Refining a nanobody against a polymerase nucleotidyl transferase domain

The target is a polymerase nucleotidyl transferase domain-containing protein: MKTGKLNKEFEKEIKKINEQIKEKYEPDKIILFGSSARGMITENSDIDMLIIKDTDKKRNERFREVRALVRDLKRRIPFSPLVYTPAEIEKRVNLGDFFVKEILKEGKVLYER

The starting nanobody, numbered sequentially along the chain rather than by an antibody scheme, is: QVQLVESGGGLVQAGGSLRLSCAASGRTSGIIIVGWFRQAPGKERESVAAIGWKVGGTHYADSVKGRFTISRDNSKNTVYLQMNSLKPEDTAVYYCAAIDVLRGKTNLEYNYWGQGTQVTVSS

Here is the predicted structure of the unmutated complex.
Amino acid sequence: MKTGKLNKEFEKEIKKINEQIKEKYEPDKIILFGSSARGMITENSDIDMLIIKDTDKKRNERFREVRALVRDLKRRIPFSPLVYTPAEIEKRVNLGDFFVKEILKEGKVLYER
Amino acid sequence: QVQLVESGGGLVQAGGSLRLSCAASGRTSGIIIVGWFRQAPGKERESVAAIGWKVGGTHYADSVKGRFTISRDNSKNTVYLQMNSLKPEDTAVYYCAAIDVLRGKTNLEYNYWGQGTQVTVSS
């Protein structure tokens, strides 16, 4: 049974993470996806975000940087970022990556610069 | 925003050639795909060709395969459509359009459009 308390906890954490990434990472766009974007939150749900930034840094460096920026020792909700450049998105769309295509079509835009 | 401006249209005899240009200006960092579309009088707008902006990869409508070539020059922020062996059936207004994943909708639809350029192929 979903509760309003669980939904409000996720909304609070999503907002907090979004503001931290917006302010500290300065991405071009943040898109929420997965169960939290669809409103199908359970206690096992993650906060999943696609973060788009036009950067020359390598993907593992981007991932580590974002995780470090939002680190919260008290957070119990897992945070799962994907950090892609526009060129990487183009490549995956061209290869028929259904996962990336679904995020772009059905994800909730939280921020665009 | 992104602005797209087409040029290179005109009147040409059947069997002739034209080269259309689509110049992109403004903030182009989010563009991933540029396509050419055309609309003949009384018909629906149809896709002609598309190219990946940053990585590449091309697609063509069956009706133009082998006759039309899409290409890009990112140093000039420009996409080209080389149209060879033109037929009267190619007569239409040609539009350039772009998919930008950073600005506006991100649903993989063309969200920026040019004003169009007329191509007329006489018999």

Every structure and binding effect here is computed rather than measured.

The first mutant changes the binder's isoleucine 32 to arginine and leucine 108 to tryptophan. Ile32, in CDR1, rests on the target's Pro86 and Glu90, and Leu108, in CDR3, on its Val93, Lys101 and Leu104. Relative to the start, the pair lowers predicted affinity. No reliable bound structure emerges, so new contacts cannot be read. Both replacements are bigger and may crowd these helical surfaces.

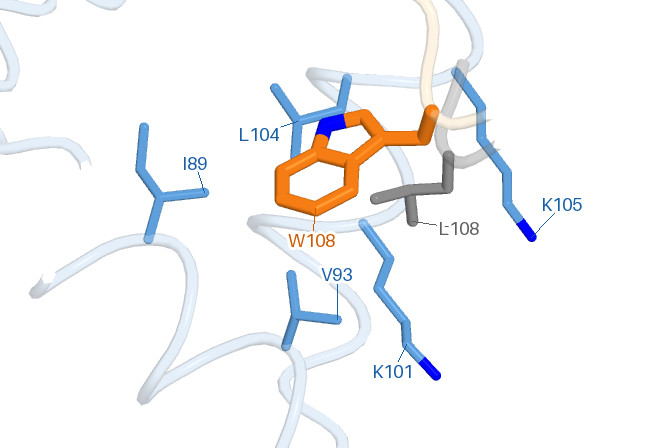
Leucine 108 to tryptophan, overlaid on the earlier pose near the target's Val93, Lys101 and Leu104, with the old side chain gray, the new one orange and target residues blue. These views use one predicted model apiece and draw its polar contacts as dashes; the text follows the consensus of the predictions, so the two can differ.

Next, CDR1 takes arginine 27 to leucine and serine 29 to leucine. Arg27 has no consistent contact, while Ser29 grazes the target's Asp54 and Pro86. With these substitutions, predicted affinity climbs, and the mutant becomes the best design so far. Leu29 settles against Asp54, the binder's Val101 gains contact with the target's Leu104, and Leu27 makes no lasting contact. Leucine plausibly fills space that serine left empty, though the substitutions are not tested separately.

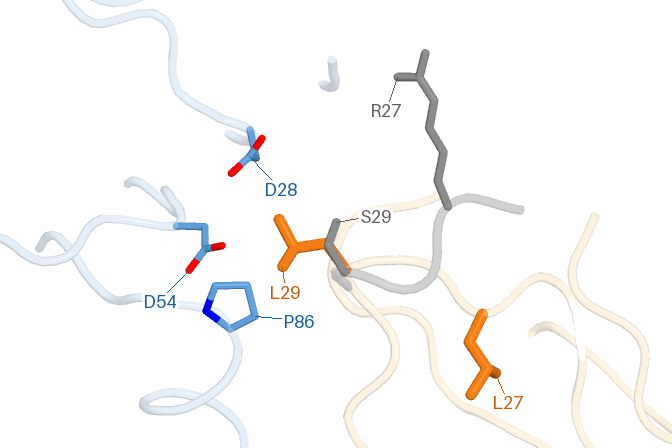
Serine 29 to leucine and arginine 27 to leucine, with the target's Asp28, Asp54 and Pro86.

Glycine 57 to proline, in CDR2, comes with arginine 103 to serine, in CDR3. Gly57 brushes the target's Asn94, and Arg103 its Lys29 and Glu112. The modelled interface is much less stable, and the mutant is dropped. Its placement is uncertain, and such light contacts explain little; proline may restrict a backbone that needs glycine's freedom.

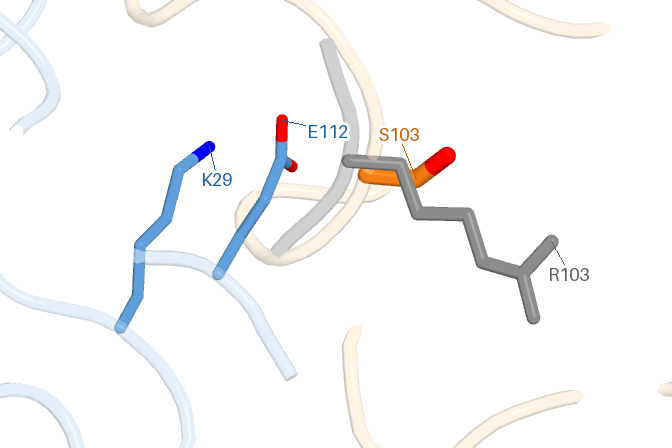
Arginine 103 to serine, with the target's Lys29 and Glu112.

Another mutant makes isoleucine 32 to methionine and leucine 108 to phenylalanine, altering the residues that cover the target's Pro86 and Glu90 and its Val93, Lys101 and Leu104. Grafting these onto the best design so far greatly loosens its predicted grip, leaving no dependable pose. Both replacements are hydrophobic, so shape probably matters at one or both sites.

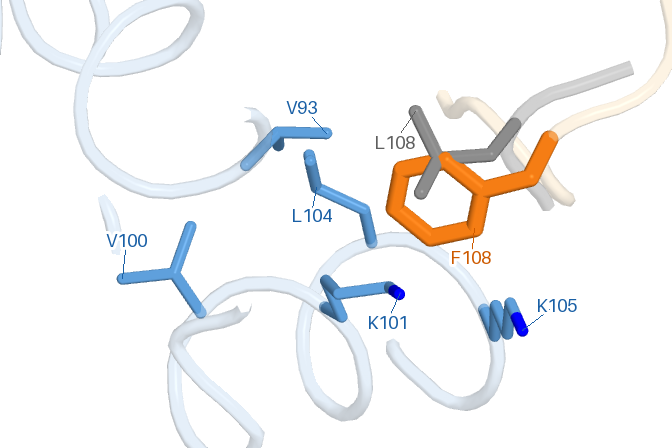
Leucine 108 to phenylalanine, overlaid on the earlier pose near the target's Val93, Lys101 and Leu104.

In CDR2, valine 55 to aspartate is paired with glycine 57 to asparagine. Val55 lies against the target's Glu90 and shares a backbone hydrogen bond with it, while Gly57 skims Asn94. I'd call this a heavy loss for predicted binding. The complex is too uncertain to inspect, but aspartate would trade nonpolar contact for a negative charge beside a glutamate.

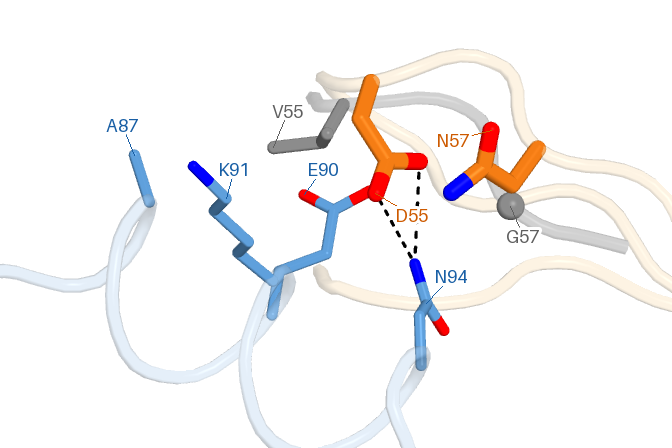
Valine 55 to aspartate and glycine 57 to asparagine, with the target's Glu90, Lys91 and Asn94.

Leucine 29 to methionine and arginine 103 to histidine follow. Leu29 sits on the target's Asp54, and Arg103 just reaches Lys29 and Glu112. Predicted binding deteriorates against the best design so far, and no trustworthy pose results. Methionine may fit less snugly than leucine, or histidine may lack arginine's reach.

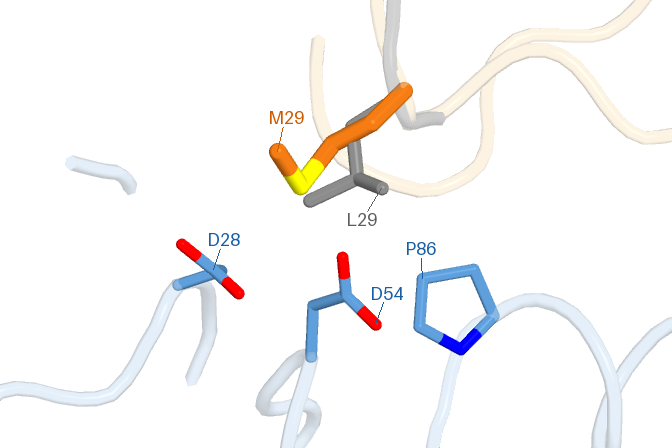
Leucine 29 to methionine, with the target's Asp28, Asp54 and Pro86.

CDR3 then receives leucine 102 to lysine, glycine 104 to arginine and lysine 105 to tryptophan. Leu102 nestles against the target's Asp28 and Ile52, Gly104 makes backbone hydrogen bonds to Lys29 and Glu112, and the binder's Lys105 has no regular partner. Together the changes sharply lower predicted affinity. The binding mode is unresolved; plausibly, lysine spoils a nonpolar contact, or a side chain at 104 obstructs the backbone's close approach.

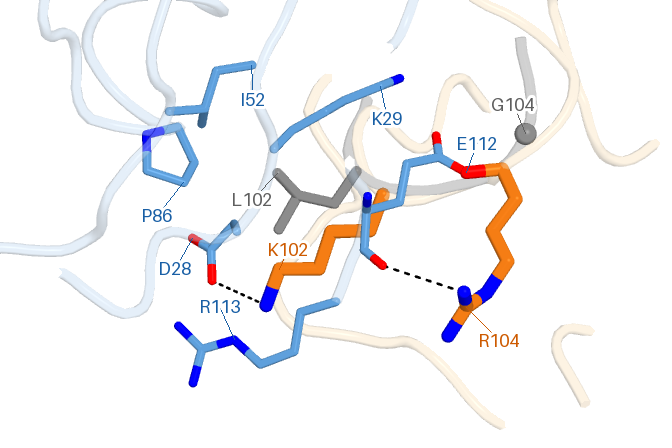
Leucine 102 to lysine and glycine 104 to arginine, with the target's Asp28, Lys29, Ile52 and Glu112.

Isoleucine 32 to serine and glycine 57 to lysine alter the residues lying on the target's Pro86 and Glu90 and beside its Asn94. Here expected affinity falls steeply, with no convincing complex. Serine would give up most of isoleucine's nonpolar surface, and position 57 may not welcome a side chain.

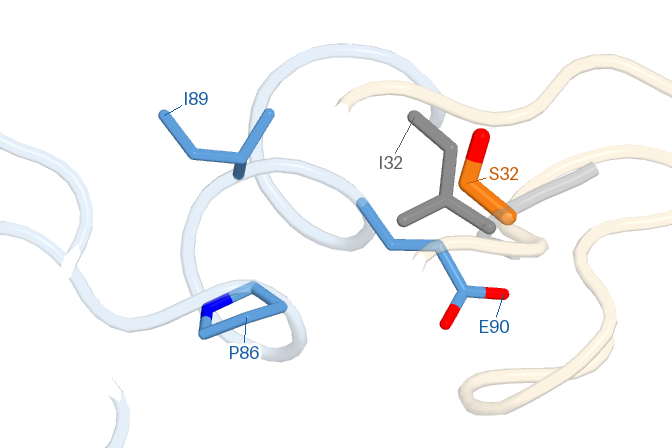
Isoleucine 32 to serine, with the target's Pro86, Ile89 and Glu90.

The next mutant combines leucine 27 to arginine, valine 101 to isoleucine and asparagine 107 to glycine. Leu27 has no steady partner, Val101 touches the target's Leu104 and makes a backbone hydrogen bond to Lys29, and Asn107 bonds with Leu104 backbone to backbone. The modelled interface is more stable, so all three carry forward. The hydrogen bonds survive, Ile101 now leans on the target's Ile89, and the restored Arg27 grazes Arg113. Isoleucine's extra carbon may improve hydrophobic packing and glycine may ease the loop's conformation, but neither can claim the gain alone.

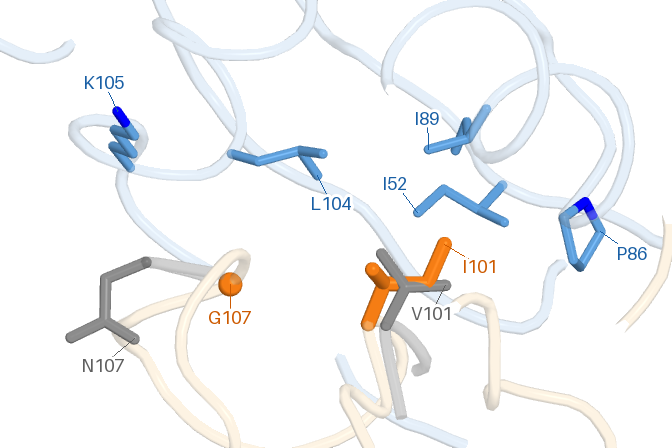
Valine 101 to isoleucine and asparagine 107 to glycine, with the target's Ile52, Ile89 and Leu104.

Glycine 56 to asparagine joins leucine 102 to tryptophan. Gly56 has a backbone hydrogen bond to the target's Glu90, and Leu102 contacts Asp28, Lys29 and Ile52. Adding these to the best design so far badly weakens its predicted hold, and its position becomes unclear. Tryptophan may be too bulky for this strand surface, which could need leucine's size as well as its hydrophobicity.

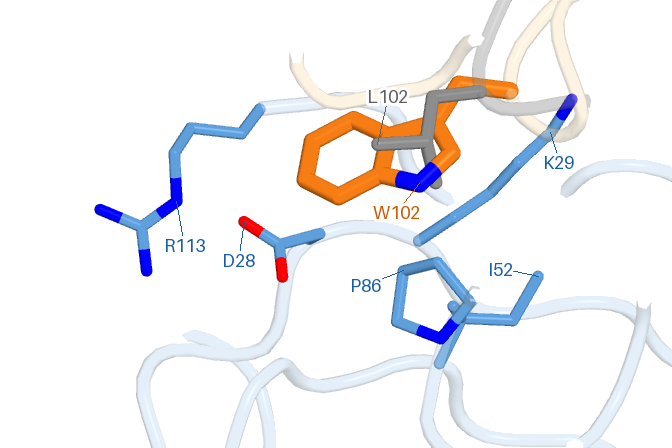
Leucine 102 to tryptophan, overlaid on the earlier pose near the target's Asp28, Lys29 and Ile52.

Valine 55 to arginine is tried with leucine 108 to phenylalanine. Val55 still engages the target's Glu90, while Leu108 spans Val93, Lys101, Leu104 and Lys105. I'd count this a major setback for predicted binding, again without a credible pose. Offering Glu90 an opposite charge does not rescue the pair, and every mutant with an aromatic ring at 108 has lost ground, suggesting limited room.

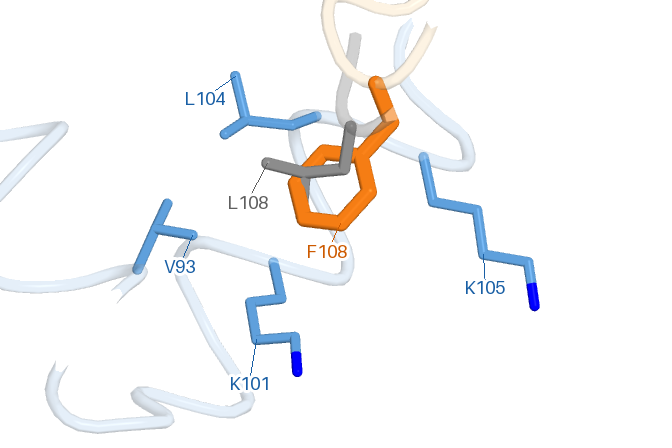
Leucine 108 to phenylalanine, with the target's Val93, Lys101, Leu104 and Lys105.

CDR2 next takes glycine 52 to tryptophan and lysine 54 to valine. Gly52 hardly reaches the target's Glu90 and Asn94, while Lys54 lies along Pro86, Ala87 and Glu90, with a backbone hydrogen bond to Glu90. Predicted binding improves greatly, making this the best design so far. Trp52 spreads over the target's Glu90, Val93 and Asn94, and Val54 keeps the hydrogen bond and the Ala87 and Glu90 contacts. The binder's Val55 gains Asn94, although Gly56 loses its bond to Glu90. The broad indole ring probably fills a gap over the helix, though valine may contribute too.

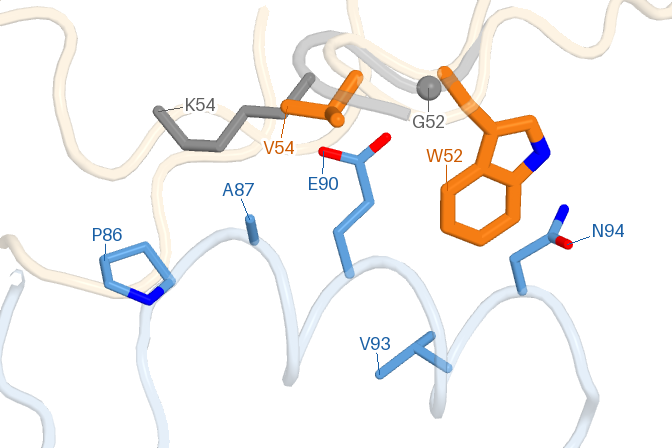
Lysine 54 to valine and glycine 52 to tryptophan, with the target's Ala87, Glu90, Val93 and Asn94.

Valine 55 to asparagine accompanies glycine 104 to leucine. Val55 now covers the target's Glu90, Lys91 and Asn94, and Gly104 bonds through the backbone to Lys29 and Glu112. The pair leaves predicted affinity far below that of the best design so far. No pose is secure, but asparagine would reduce nonpolar contact, and leucine, like arginine earlier, may not fit at 104.

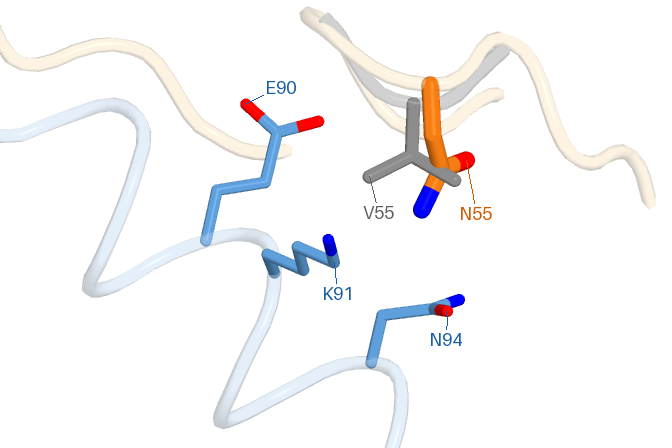
Valine 55 to asparagine, overlaid on the earlier pose near the target's Glu90, Lys91 and Asn94.

Tryptophan 52 to arginine and glycine 107 to isoleucine change the residue covering the target's Glu90, Val93 and Asn94 and the one pairing with Leu104's backbone. Expected affinity plunges, and the nanobody cannot be placed reliably. Arginine may be a poor stand-in for a broad ring, and β-branched isoleucine may strain a backbone that accepts asparagine or glycine.

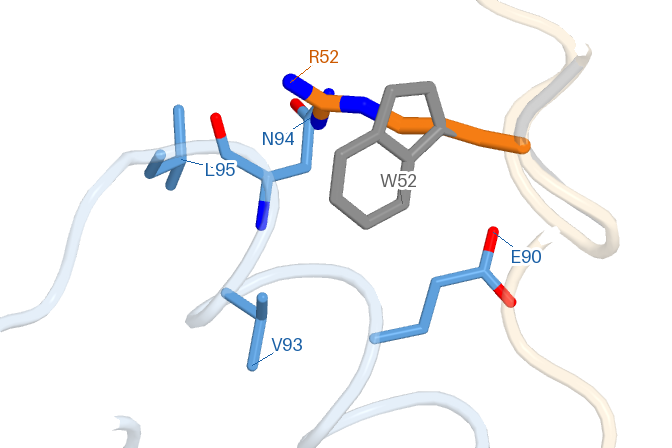
Tryptophan 52 to arginine, overlaid on the earlier pose near the target's Glu90, Val93 and Asn94.

Another mutant carries arginine 27 to histidine, leucine 29 to phenylalanine and valine 55 to threonine. Arg27 by now forms a salt bridge with the target's Asp28, despite the like-charged Arg113 nearby. Leu29 rests on the target's Asp54 and Pro86, and Val55 on Glu90, Lys91 and Asn94. The computed interface is far less stable, with no well-defined pose. Histidine would likely weaken the salt bridge, phenylalanine may crowd its site, and threonine makes valine's shape more polar.

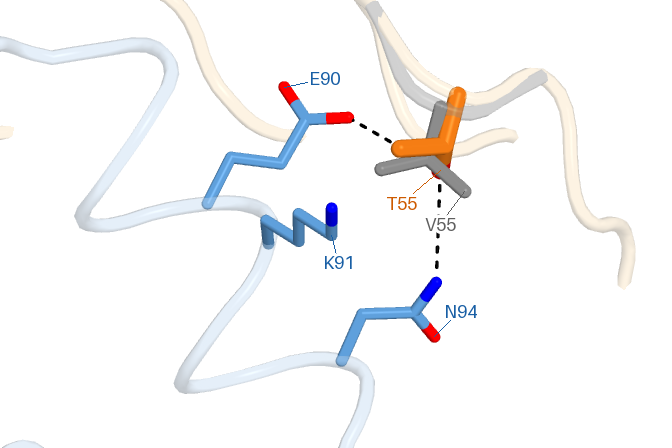
Valine 55 to threonine, with the target's Glu90, Lys91 and Asn94.

Tryptophan 53 to leucine comes with valine 54 to tyrosine. Both original residues make backbone hydrogen bonds to the target's Glu90, and Val54 also presses on Ala87 and Glu90. These substitutions loosen the predicted grip and are not kept. Yet the hydrogen bonds persist and Tyr54 adds contact with Pro86, so the contacts do not explain the decline.

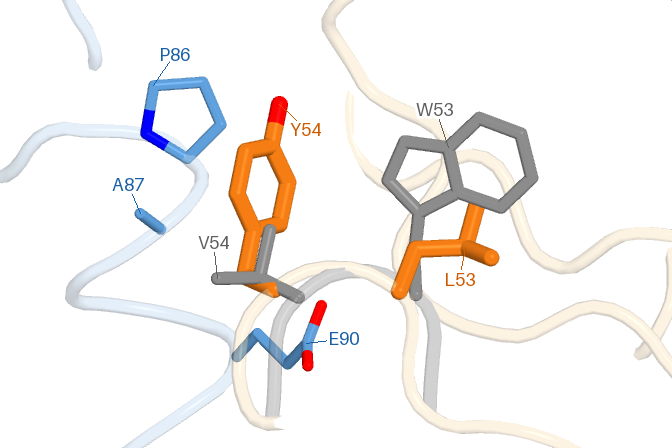
Valine 54 to tyrosine and tryptophan 53 to leucine, with the target's Pro86, Ala87 and Glu90.

Arginine 27 to glutamine and valine 55 to lysine replace the residue bridging to the target's Asp28 and the one lying on Glu90, Lys91 and Asn94. I'd call this a large predicted loss, and no firm pose emerges. Glutamine cannot form the salt bridge, and lysine joins a consistent run of unsuccessful polar replacements for Val55, each accompanied by other changes.

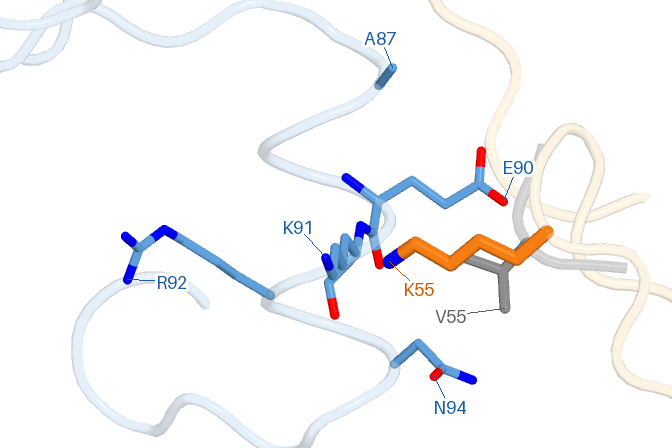
Valine 55 to lysine, overlaid on the earlier pose near the target's Glu90, Lys91 and Asn94.

The best design overall carries serine 29 to leucine, glycine 52 to tryptophan, lysine 54 to valine, valine 101 to isoleucine and asparagine 107 to glycine. It is predicted to bind far better than the start, with a confidently modelled interface: QVQLVESGGGLVQAGGSLRLSCAASGRTLGIIIVGWFRQAPGKERESVAAIWWVVGGTHYADSVKGRFTISRDNSKNTVYLQMNSLKPEDTAVYYCAAIDILRGKTGLEYNYWGQGTQVTVSS

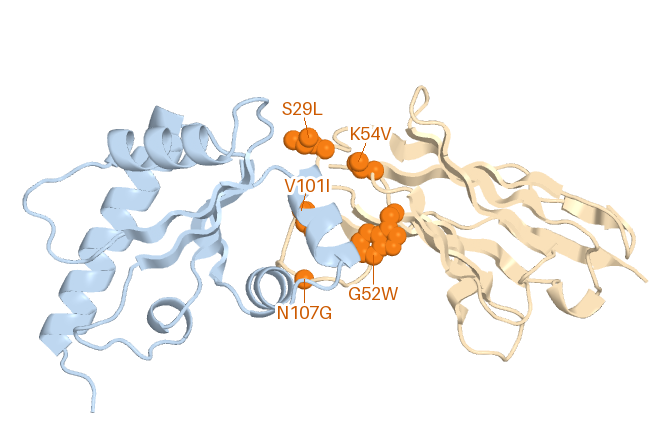
The final complex, with the target pale blue, the binder pale orange and side chains differing from the start as orange spheres.

For this target, the predictions favor nonpolar cover over the helix around Glu90: the binder's Trp52 across Glu90, Val93 and Asn94, compact valines at 54 and 55, Ile32 alongside, and backbone hydrogen bonds from residues 53 to 55. In CDR3 they favor aliphatic side chains, with Ile101 on the target's Ile89, Leu102 on Asp28, Lys29 and Ile52, and Leu108 on Val93, Lys101 and Leu104. Glycines at binder positions 104 and 107 suit the backbone bonds to the target's Lys29, Glu112 and Leu104, while Arg103 bonds to the backbone of its Arg113. In CDR1, Leu29 suits the target's Asp54 and Pro86, and Arg27 offers Asp28 a salt bridge.

The predictions disfavor polar residues at binder position 55, aromatic rings at 29, 102 and 108, and replacement of Ile32, Gly57 or Gly104. Because substitutions always came in groups, each preference is an inference from combinations.